# Reading a minibinder interface on a Streptomyces bacteriocin

The binder covers a patch of β-strands rich in aromatic side chains, along with a neighboring loop of small residues and a tyrosine. This surface offers backbone for strand pairing, nonpolar spots to cover and a few charges. It belongs to a lactococcin 972 family bacteriocin from Streptomyces, possibly just one domain of it.

Target: MGCGGDQDGRFDLYAAGLHGASGGNWCYGYNLTTDGKYCYSNYYHSTKDHHSTVKIAGGSNTGYAFAGQTSYANRTAGAAYTCETFYSLDE

Starting binder, 73 residues: QPHRHRQRSSIMYLRKSNGDIYEWKDPFDNDYDYPYPLTLLDVTLDGKTVTMTFKDENGNIRIYTQIARRIAQ

Predicted starting complex, target first:
């Protein structure tokens, strides 16, 4: 998976999705290492402004981007927390 | 109006050196009512048996074992 969560050989355990979404491209998932669960949500749209969000361990992080740029959101927490990932168009 | 699209990443993957990919359910992808601040210590795959070893916040060892599914090469 050639998504933004694929770092180096230390990220052997992962979850990932990459697909077209609402006319853009959505790359999401997590990497699980001894350093924790790195939860990420990255979204690109060529013609619409947008944002992406992650929620894990009761907290969240949101990244915003104009059309033609990728929004980035990530948050690291303990291994037992559920990684939830979101994107939205800002129309 | 904005359309918020949501995904939970519920399947874990491991790639072996020979190229085989194994998958299993993330043991913590069930909206736990009790958060576990667990630290991953080790993962092993013996045949299709995956074993994940964690340490909790009190130093106690937690071991989770599942049967993985091999994805066709």
């Amino acid at each position: 998976m050639g998504c933004g969560g694929d770092q180096d050989g230390r990220f052997d355990l992962y979850a990932a999705g990459l697909h077209g979404a609402s006319g853009g491209n959505w790359c999401y998932g997590y990497n699980l290492t001894t350093d924790g669960k790195y939860c990420y949500s990255n979204y690109y749209h060529s013609t619409k402004d947008h944002h992406s969000t992650v929620k894990i361990a009761g907290g969240s992080n949101t990244g915003y981007a104009f059309a033609g740029q990728t929004s980035y959101a990530n948050r690291t927490a303990g291994a037992a927390y559920t990684c939830e990932t979101f994107y939205s168009l800002d129309e | 109006q904005p359309h918020r699209h949501r995904q939970r990443s519920s399947i874990m993957y491991l790639r072996k050196s020979n190229g085989d990919i194994y998958e299993w359910k993330d043991p913590f992808d069930n909206d736990y009512d009790y958060p576990y601040p667990l630290t991953l210590l080790d993962v092993t795959l013996d045949g299709k048996t995956v074993t994940m070893t964690f340490k909790d916040e009190n130093g106690n060892i937690r071991i989770y074992t599942q049967i993985a599914r091999r994805i066709a090469q």

At the outset, the binder's first strand pairs with target Thr85 and Tyr87, its second pairs with target Tyr14, and its loops gather around target Ala79 to Thr82. All structures and outcomes here are computed, with each effect judged by comparing predicted interfaces, and nothing is measured. Every candidate carries binder mutations and is compared with the baseline, the best design so far.

## 1. p.Arg8Asn and p.Asn30Ser

The pair p.Arg8Asn and p.Asn30Ser leaves the prediction about level. Binder Arg8 rests against target Thr82, and the shorter Asn keeps no steady contact. Position 30 only grazes Thr82, whether Asn or Ser. Arg8's loop contact looks dispensable in this setting, and the baseline stays.

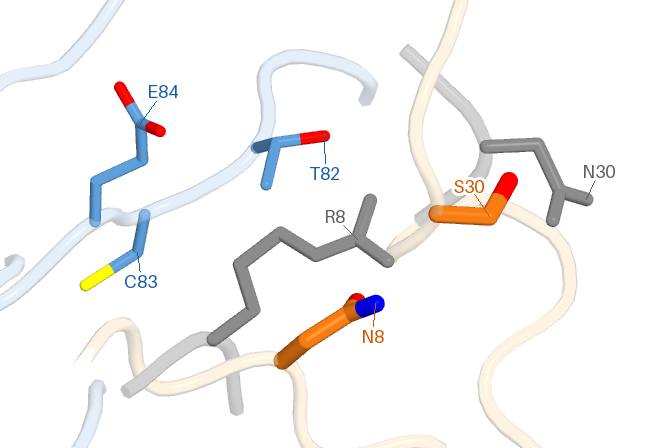
Binder p.Arg8Asn and p.Asn30Ser near target Thr82, Cys83 and Glu84, with old side chains gray, new ones orange and target residues blue. Each close-up shows one of several predicted models, with close polar atoms joined by dashes; the text goes by what most predictions agree on, which may be fewer bonds.

## 2. p.Tyr32Ser and p.Pro35Val

With p.Tyr32Ser and p.Pro35Val, the modelled interaction is essentially unchanged. Binder Val35 keeps the proline's contact with target Tyr81 and adds Ala80, while Ser32 brushes Thr82, where the tyrosine had no steady partner. Binder His3 loses its backbone hydrogen bond to target Ser88. These small shifts may offset each other, and neither mutation is kept.

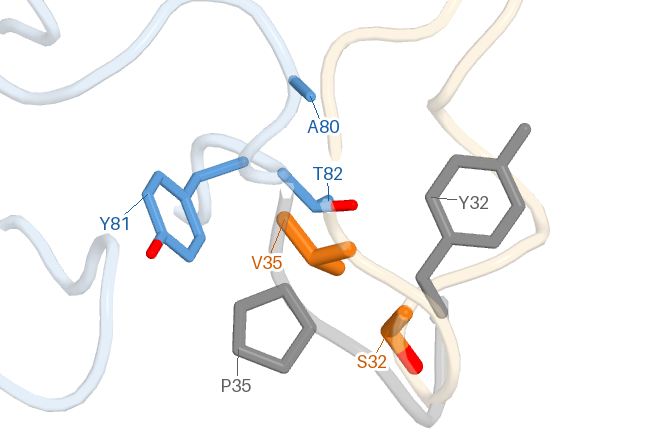
Binder p.Pro35Val and p.Tyr32Ser beside target Ala80, Tyr81 and Thr82.

## 3. p.His3Glu

In silico, p.His3Glu ties with the baseline and is not adopted. Glu makes the same backbone hydrogen bond to target Ser88 as His, and binder Tyr34 picks up target Ala80. A bond made through the main chain plausibly tolerates quite different side chains.

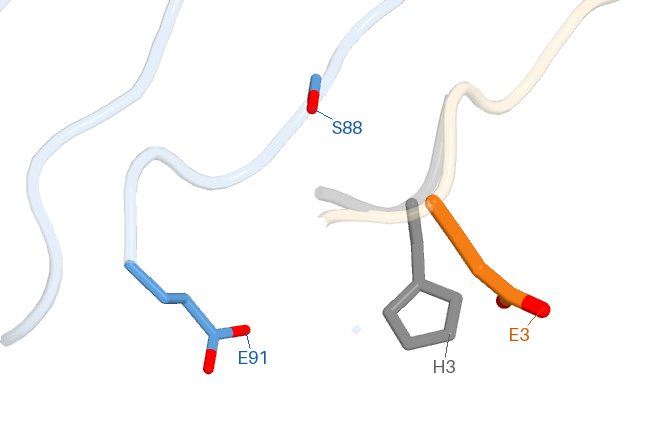
Binder p.His3Glu with target Ser88 and Glu91.

## 4. p.Ile11Met and p.Leu38Arg

Combining p.Ile11Met and p.Leu38Arg comes out far behind in the prediction, with no reliable placement of the binder. In the baseline, binder Ile11 only skims target Tyr14 and Ala15, whereas Leu38 pairs its backbone with target Ala79 and covers Ala80. A long, charged Arg may suit that small nonpolar spot poorly, but Met11 could share the blame.

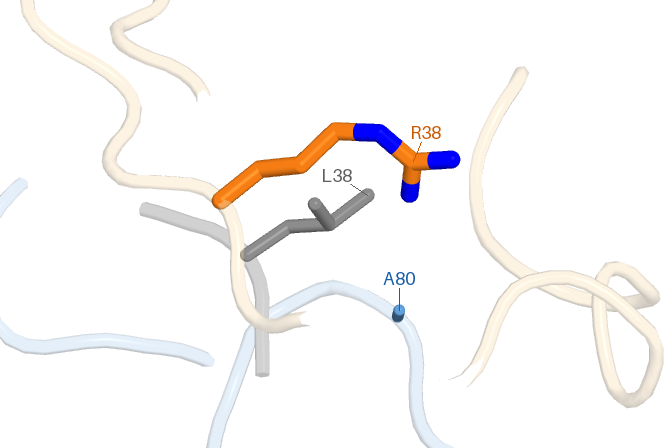
Binder p.Leu38Arg at target Ala80.

## 5. p.Ser17Lys

The mutation p.Ser17Lys comes out ahead in the prediction and joins the baseline. Neither Ser nor Lys at this loop position holds a target contact, so the effect is probably indirect. Nearby, binder Arg15 gains a backbone hydrogen bond with target Asp12, extending the second strand's pairing. That may outweigh losing the contacts of binder His3 with target Ser88 and binder Met12 with target Leu32.

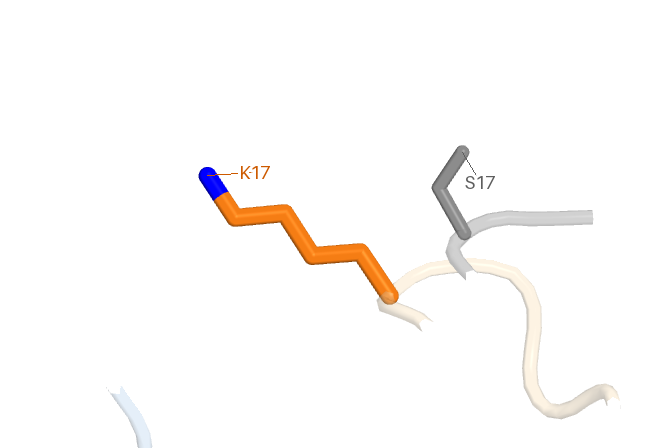
Binder p.Ser17Lys, with no target residue close enough to draw.

## 6. p.Leu40Glu

Introducing p.Leu40Glu is predicted to destabilize the complex severely, and the model can no longer place the binder with confidence. Binder Leu40, on the fourth strand, nestles against target Leu32 and Thr33. Burying a carboxylate in its place would cost hydration with no obvious compensating partner, a likely reason for the result.

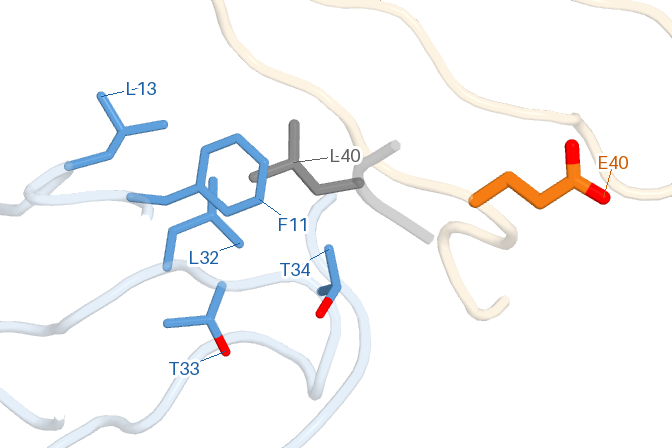
Binder p.Leu40Glu laid onto the earlier pose, among target Phe11, Leu13, Leu32, Thr33 and Thr34.

## 7. p.Pro2Glu and p.Ser9Ala

Together, p.Pro2Glu and p.Ser9Ala underperform in silico. Binder Glu2 reaches target Ser88, where the proline had no steady contact, but Ala9 gives up the serine's contact with target Tyr30. The trade appears unfavorable, though this pair alone cannot show which mutation is responsible.

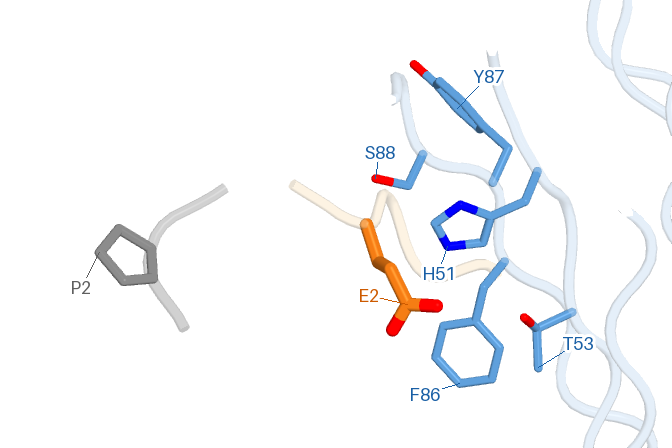
Binder p.Pro2Glu near target Phe86, Tyr87 and Ser88, with the old binder laid onto the new pose.

## 8. p.Arg6Pro and p.Trp24Ala

The modelled interaction gets weaker with p.Arg6Pro and p.Trp24Ala. Binder Arg6 forms a salt bridge with target Glu84 and lies against Phe86, while Pro merely grazes Thr85. Proline also fits strands poorly, which may explain why binder His5 loses its backbone bond with target Tyr87.

Ala24, meanwhile, loses the tryptophan's contact with target Leu13. Binder Leu14 and Val43 now reach that leucine, apparently without making up the difference. Either mutation could be costly.

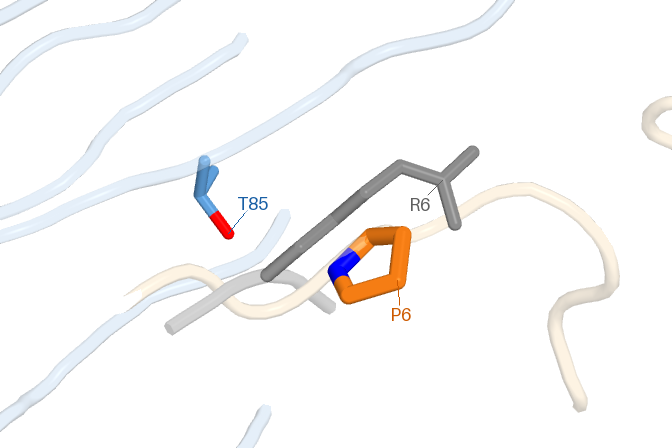
Binder p.Arg6Pro beside target Thr85, with the old binder laid onto the new pose.

## 9. p.Asp42Phe

On its own, p.Asp42Phe is expected to hurt. Binder Asp42 sits at the fringe of target Phe11, yet the new ring finds no steady partner. Binder Leu14 and Val43 gain target Leu13, and binder Arg8 lets go of target Glu84. The contacts give no clear explanation, but an aromatic neighbor evidently does not guarantee stacking.

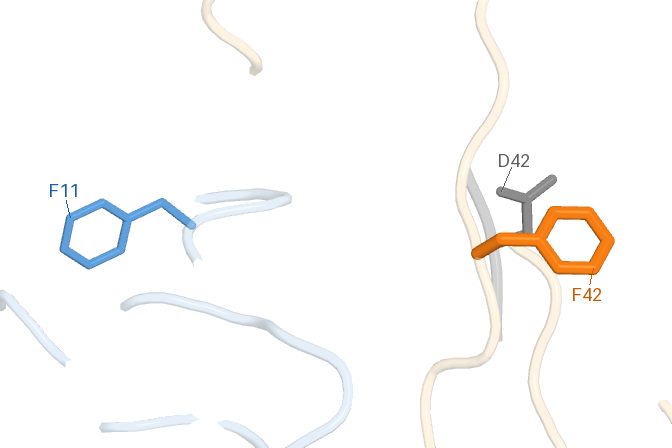
Binder p.Asp42Phe near target Phe11.

## 10. p.Arg4His and p.Gln7Arg

The candidate with p.Arg4His and p.Gln7Arg falls behind in the prediction. Binder His4 escapes the arginine's like-charge approach to target Lys55 but also loses Phe86, only brushing Tyr87 and Ser88. Arg7 preserves the glutamine's contacts with target Trp26 and Tyr28 and its backbone bonding to Thr85. Farther off, binder Arg15 loses its backbone bond with target Asp12. That loss, or uncovering Phe86, could account for the decline.

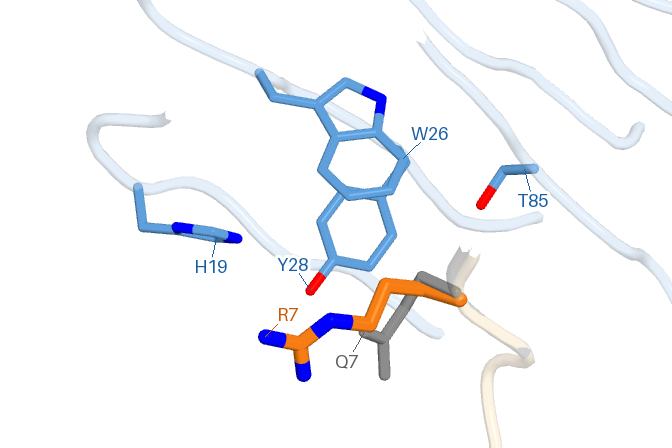
Binder p.Gln7Arg with target His19, Trp26, Tyr28 and Thr85.

## 11. p.Phe28Leu and p.Leu40Ile

Pairing p.Phe28Leu with p.Leu40Ile underperforms badly in silico, leaving the binding mode uncertain. Baseline Phe28 covers target Ala80 and makes a backbone hydrogen bond to Thr82, and binder Leu40 meets target Leu32 and Thr33. Both replacements remain hydrophobic, so shape probably matters at one or both sites: Leu lacks the flat ring, and Ile branches closer to the backbone.

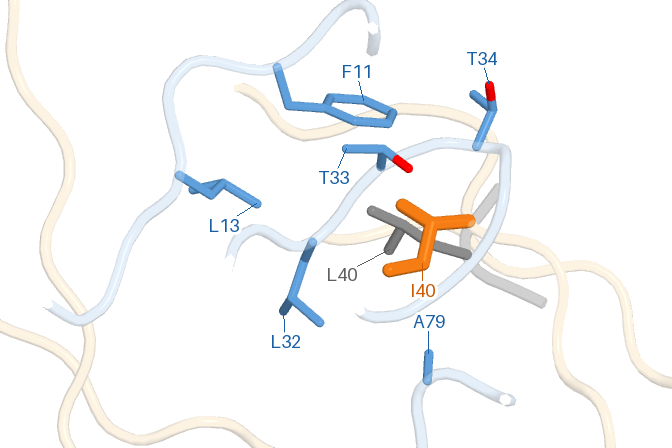
Binder p.Leu40Ile among target Phe11, Leu13, Leu32, Thr33, Thr34 and Ala79.

## 12. p.Arg8Lys and p.Arg15Met

With p.Arg8Lys and p.Arg15Met, the modelled interaction gets much weaker. Binder Lys8 retains target Thr82 but drops Glu84. Binder Arg15 holds target Asp12 through both a salt bridge and backbone pairing, and neutral Met loses both, just skimming Phe11 and Tyr14. Since candidate 1 tolerates losing Arg8, position 15 is the likelier cause, although it is not isolated.

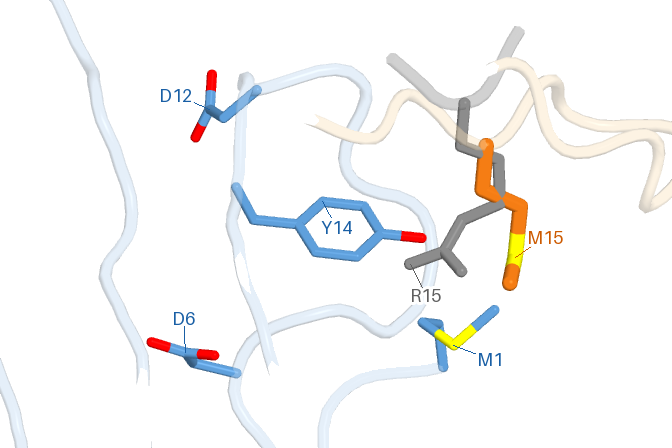
Binder p.Arg15Met with target Met1, Asp6, Asp12 and Tyr14.

## 13. p.Arg4Lys and p.Leu14Phe

The combination of p.Arg4Lys and p.Leu14Phe is expected to hurt considerably. Like the arginine, binder Lys4 lies against target Phe86 and near the positive Lys55. Phe14 makes fuller contact with target Leu13 than the leucine does, and binder His5 gains a hydrogen bond to target Ser22. These contacts do not explain the drop.

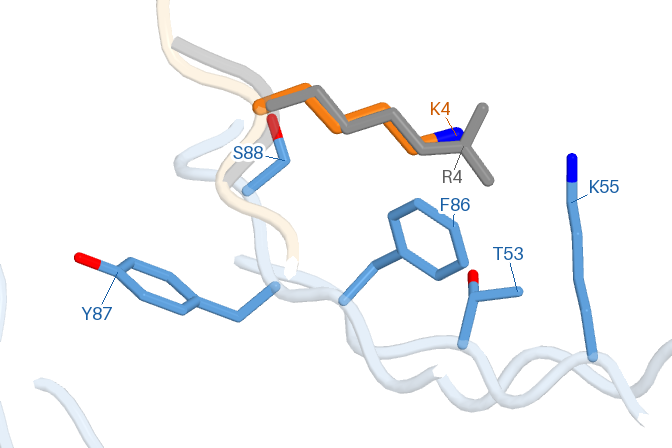
Binder p.Arg4Lys near target Thr53, Lys55, Phe86, Tyr87 and Ser88.

## 14. p.Ser9Ala

Tested alone, p.Ser9Ala comes out far behind in the prediction. This time binder Ala9 keeps target Tyr30 and adds Gly29 and a backbone bond with Cys83, but binder Arg15 loses its backbone pairing with target Asp12. Both candidates carrying Ala9 decline despite different local contacts, so the serine may help set the loop between the binder's first two strands.

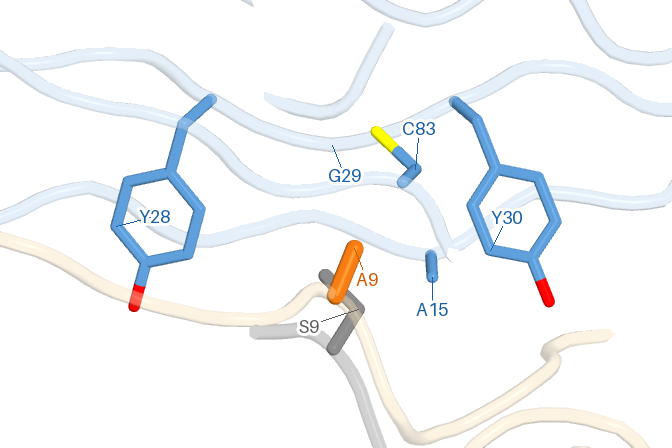
Binder p.Ser9Ala among target Ala15, Tyr28, Gly29, Tyr30 and Cys83.

## 15. p.Lys16Leu and p.Pro37Asp

Adding p.Lys16Leu and p.Pro37Asp is predicted to stabilize the complex, and both enter the baseline. Binder Asp37 settles against target Tyr81, which the proline only grazed, and binder Asp33 joins it there. Leu16 lightly touches target Arg10, where Lys had no steady contact. A better loop fit around Tyr81 and less positive charge near Arg10 are both plausible contributors.

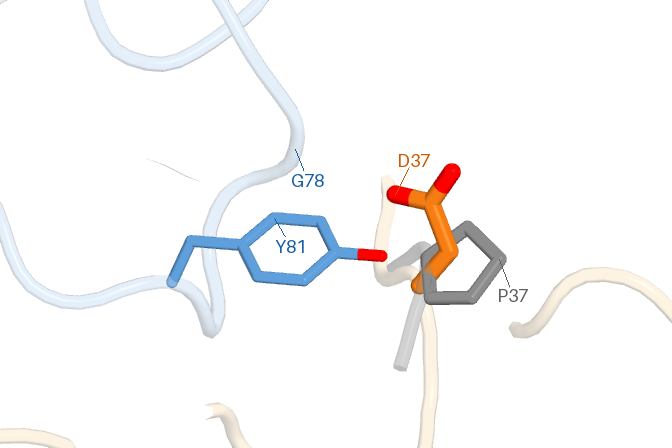
Binder p.Pro37Asp beside target Gly78 and Tyr81.

## 16. p.Asp26Asn

The substitution p.Asp26Asn is predicted to destabilize the complex substantially. Binder Asn26 keeps the hydrogen bond to target Tyr30, but binder Phe28 loses its backbone bond to target Thr82. The side chains are similar in size, which points to the charge. The carboxylate may organize this loop or attract target Lys37, its salt-bridge partner in the starting design.

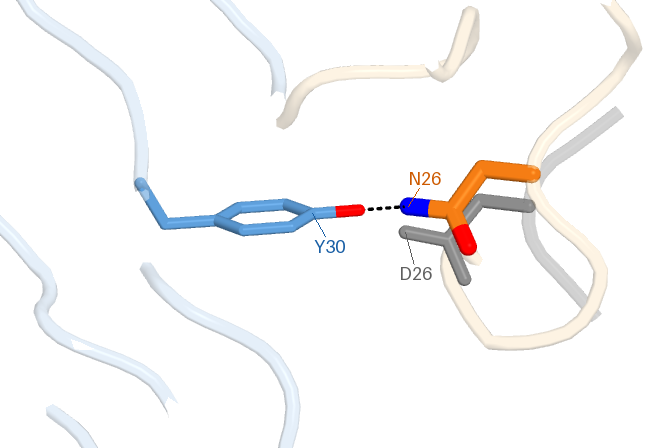
Binder p.Asp26Asn at target Tyr30.

## 17. p.Tyr36Trp and p.Asp37Val

In silico, p.Tyr36Trp with p.Asp37Val underperforms by a wide margin. Binder Trp36 only skims target Ala80, as the tyrosine does. Val37 largely withdraws from target Tyr81, binder Asp33 leaves it too, and binder Leu14 loses target Phe11. Gains elsewhere, including a salt bridge from binder Asp26 to target Lys37, do not rescue it. This fits a role for Tyr81 coverage, though the bulkier Trp may also matter.

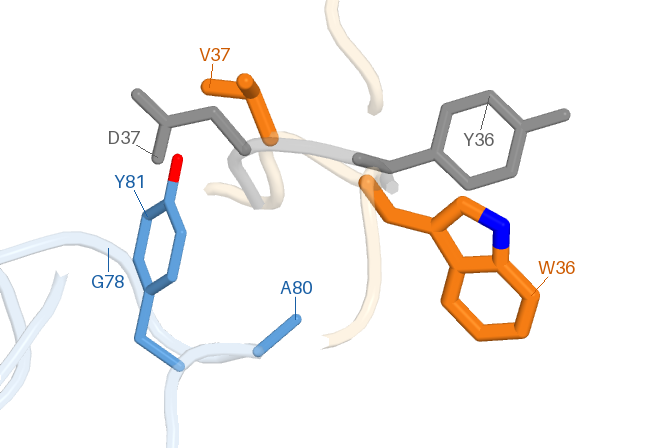
Binder p.Asp37Val and p.Tyr36Trp near target Gly78, Ala80 and Tyr81.

## 18. p.His5Val and p.Phe28Pro

Under p.His5Val and p.Phe28Pro, the modelled interaction weakens sharply. Binder Val5 touches target Trp26 instead of pairing with Tyr87, and binder Gln7 loses Trp26 and its backbone pairing with target Thr85, suggesting that the first strand has slipped. Pro28 also loses the phenylalanine's contacts with target Ala80 and Thr82. With both regions disturbed, the cost cannot be divided.

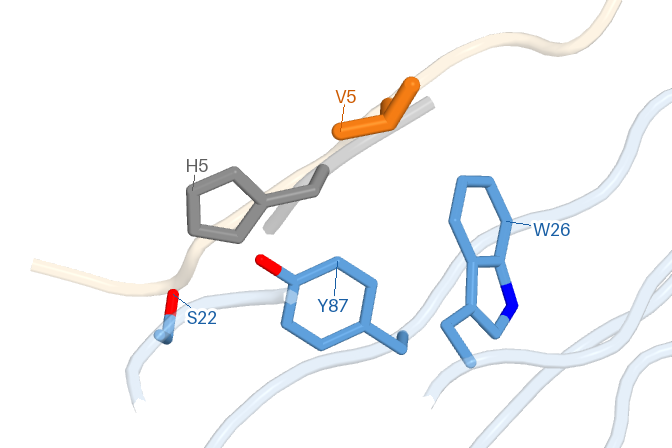
Binder p.His5Val with target Ser22, Trp26 and Tyr87.

## 19. p.His5Ser and p.Tyr13Trp

The pair p.His5Ser and p.Tyr13Trp lands far behind in the prediction. Binder Trp13 keeps the tyrosine's hold on target Tyr14 and adds Ala15. Ser5, however, takes up binder Gln7's usual place at target Trp26, Tyr28 and Thr85, while binder His3 pairs with target Tyr87 and binder Arg4 bridges to target Glu84. The strand appears shifted by two residues. His5 may help fix its register, though both of its replacements come with another mutation.

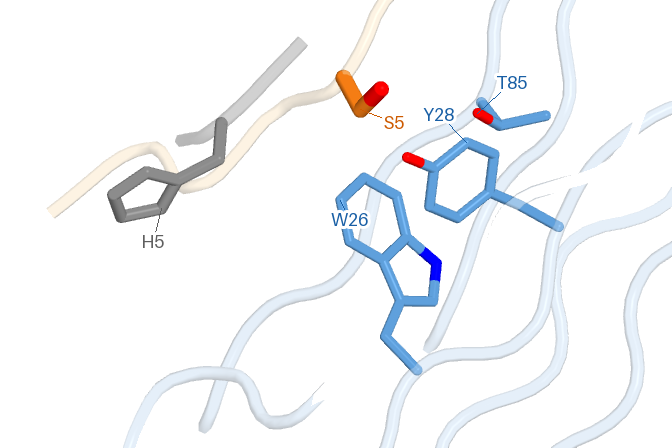
Binder p.His5Ser near target Trp26, Tyr28 and Thr85, with the old binder laid onto the new pose.

## The resulting design

The best design is candidate 15, carrying p.Lys16Leu, p.Ser17Lys and p.Pro37Asp. It comes out far ahead of the start in the prediction, with a confidently modelled interface.

Final binder: QPHRHRQRSSIMYLRLKNGDIYEWKDPFDNDYDYPYDLTLLDVTLDGKTVTMTFKDENGNIRIYTQIARRIAQ

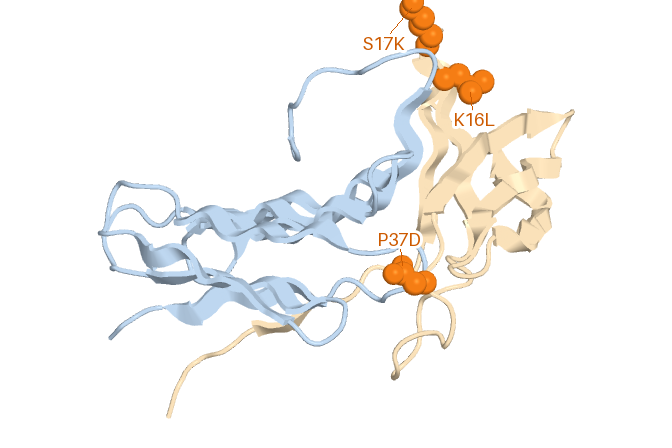
The whole final complex, with the target pale blue, the binder pale orange and side chains that differ from the start as orange spheres.

## What the predictions favor on this target

The predictions favor two stretches of strand pairing, kept in register. In the first, binder His5 pairs with target Tyr87, Arg6 supplies positive charge for target Glu84, and Gln7 pairs with target Thr85 beside Trp26 and Tyr28. In the second, aromatic binder Tyr13 lies along target Tyr14, and positive Arg15 holds target Asp12.

Nonpolar coverage seems to need the appropriate shape. The favored arrangement puts binder Leu40 against target Leu13, Leu32 and Thr33, binder Trp24 on target Leu13, and binder Phe28 and Leu38 on target Ala80. In the loops, it keeps Ser9, a carboxylate at 26, Lys17 despite its lack of direct contact, and Asp37 at target Tyr81, adopted together with Leu16. Binder positions 3, 30, 32 and 35 tolerate the changes tried.

The clearest things to avoid, each tested singly, are Glu at binder position 40, Asn at 26, Ala at 9 and Phe at 42. Paired mutations also caution against proline in the first strand, charge at 38, and replacing His5, Arg15 or Phe28. Extra local contacts are a poor guide by themselves, since several candidates gain them while their predicted binding weakens.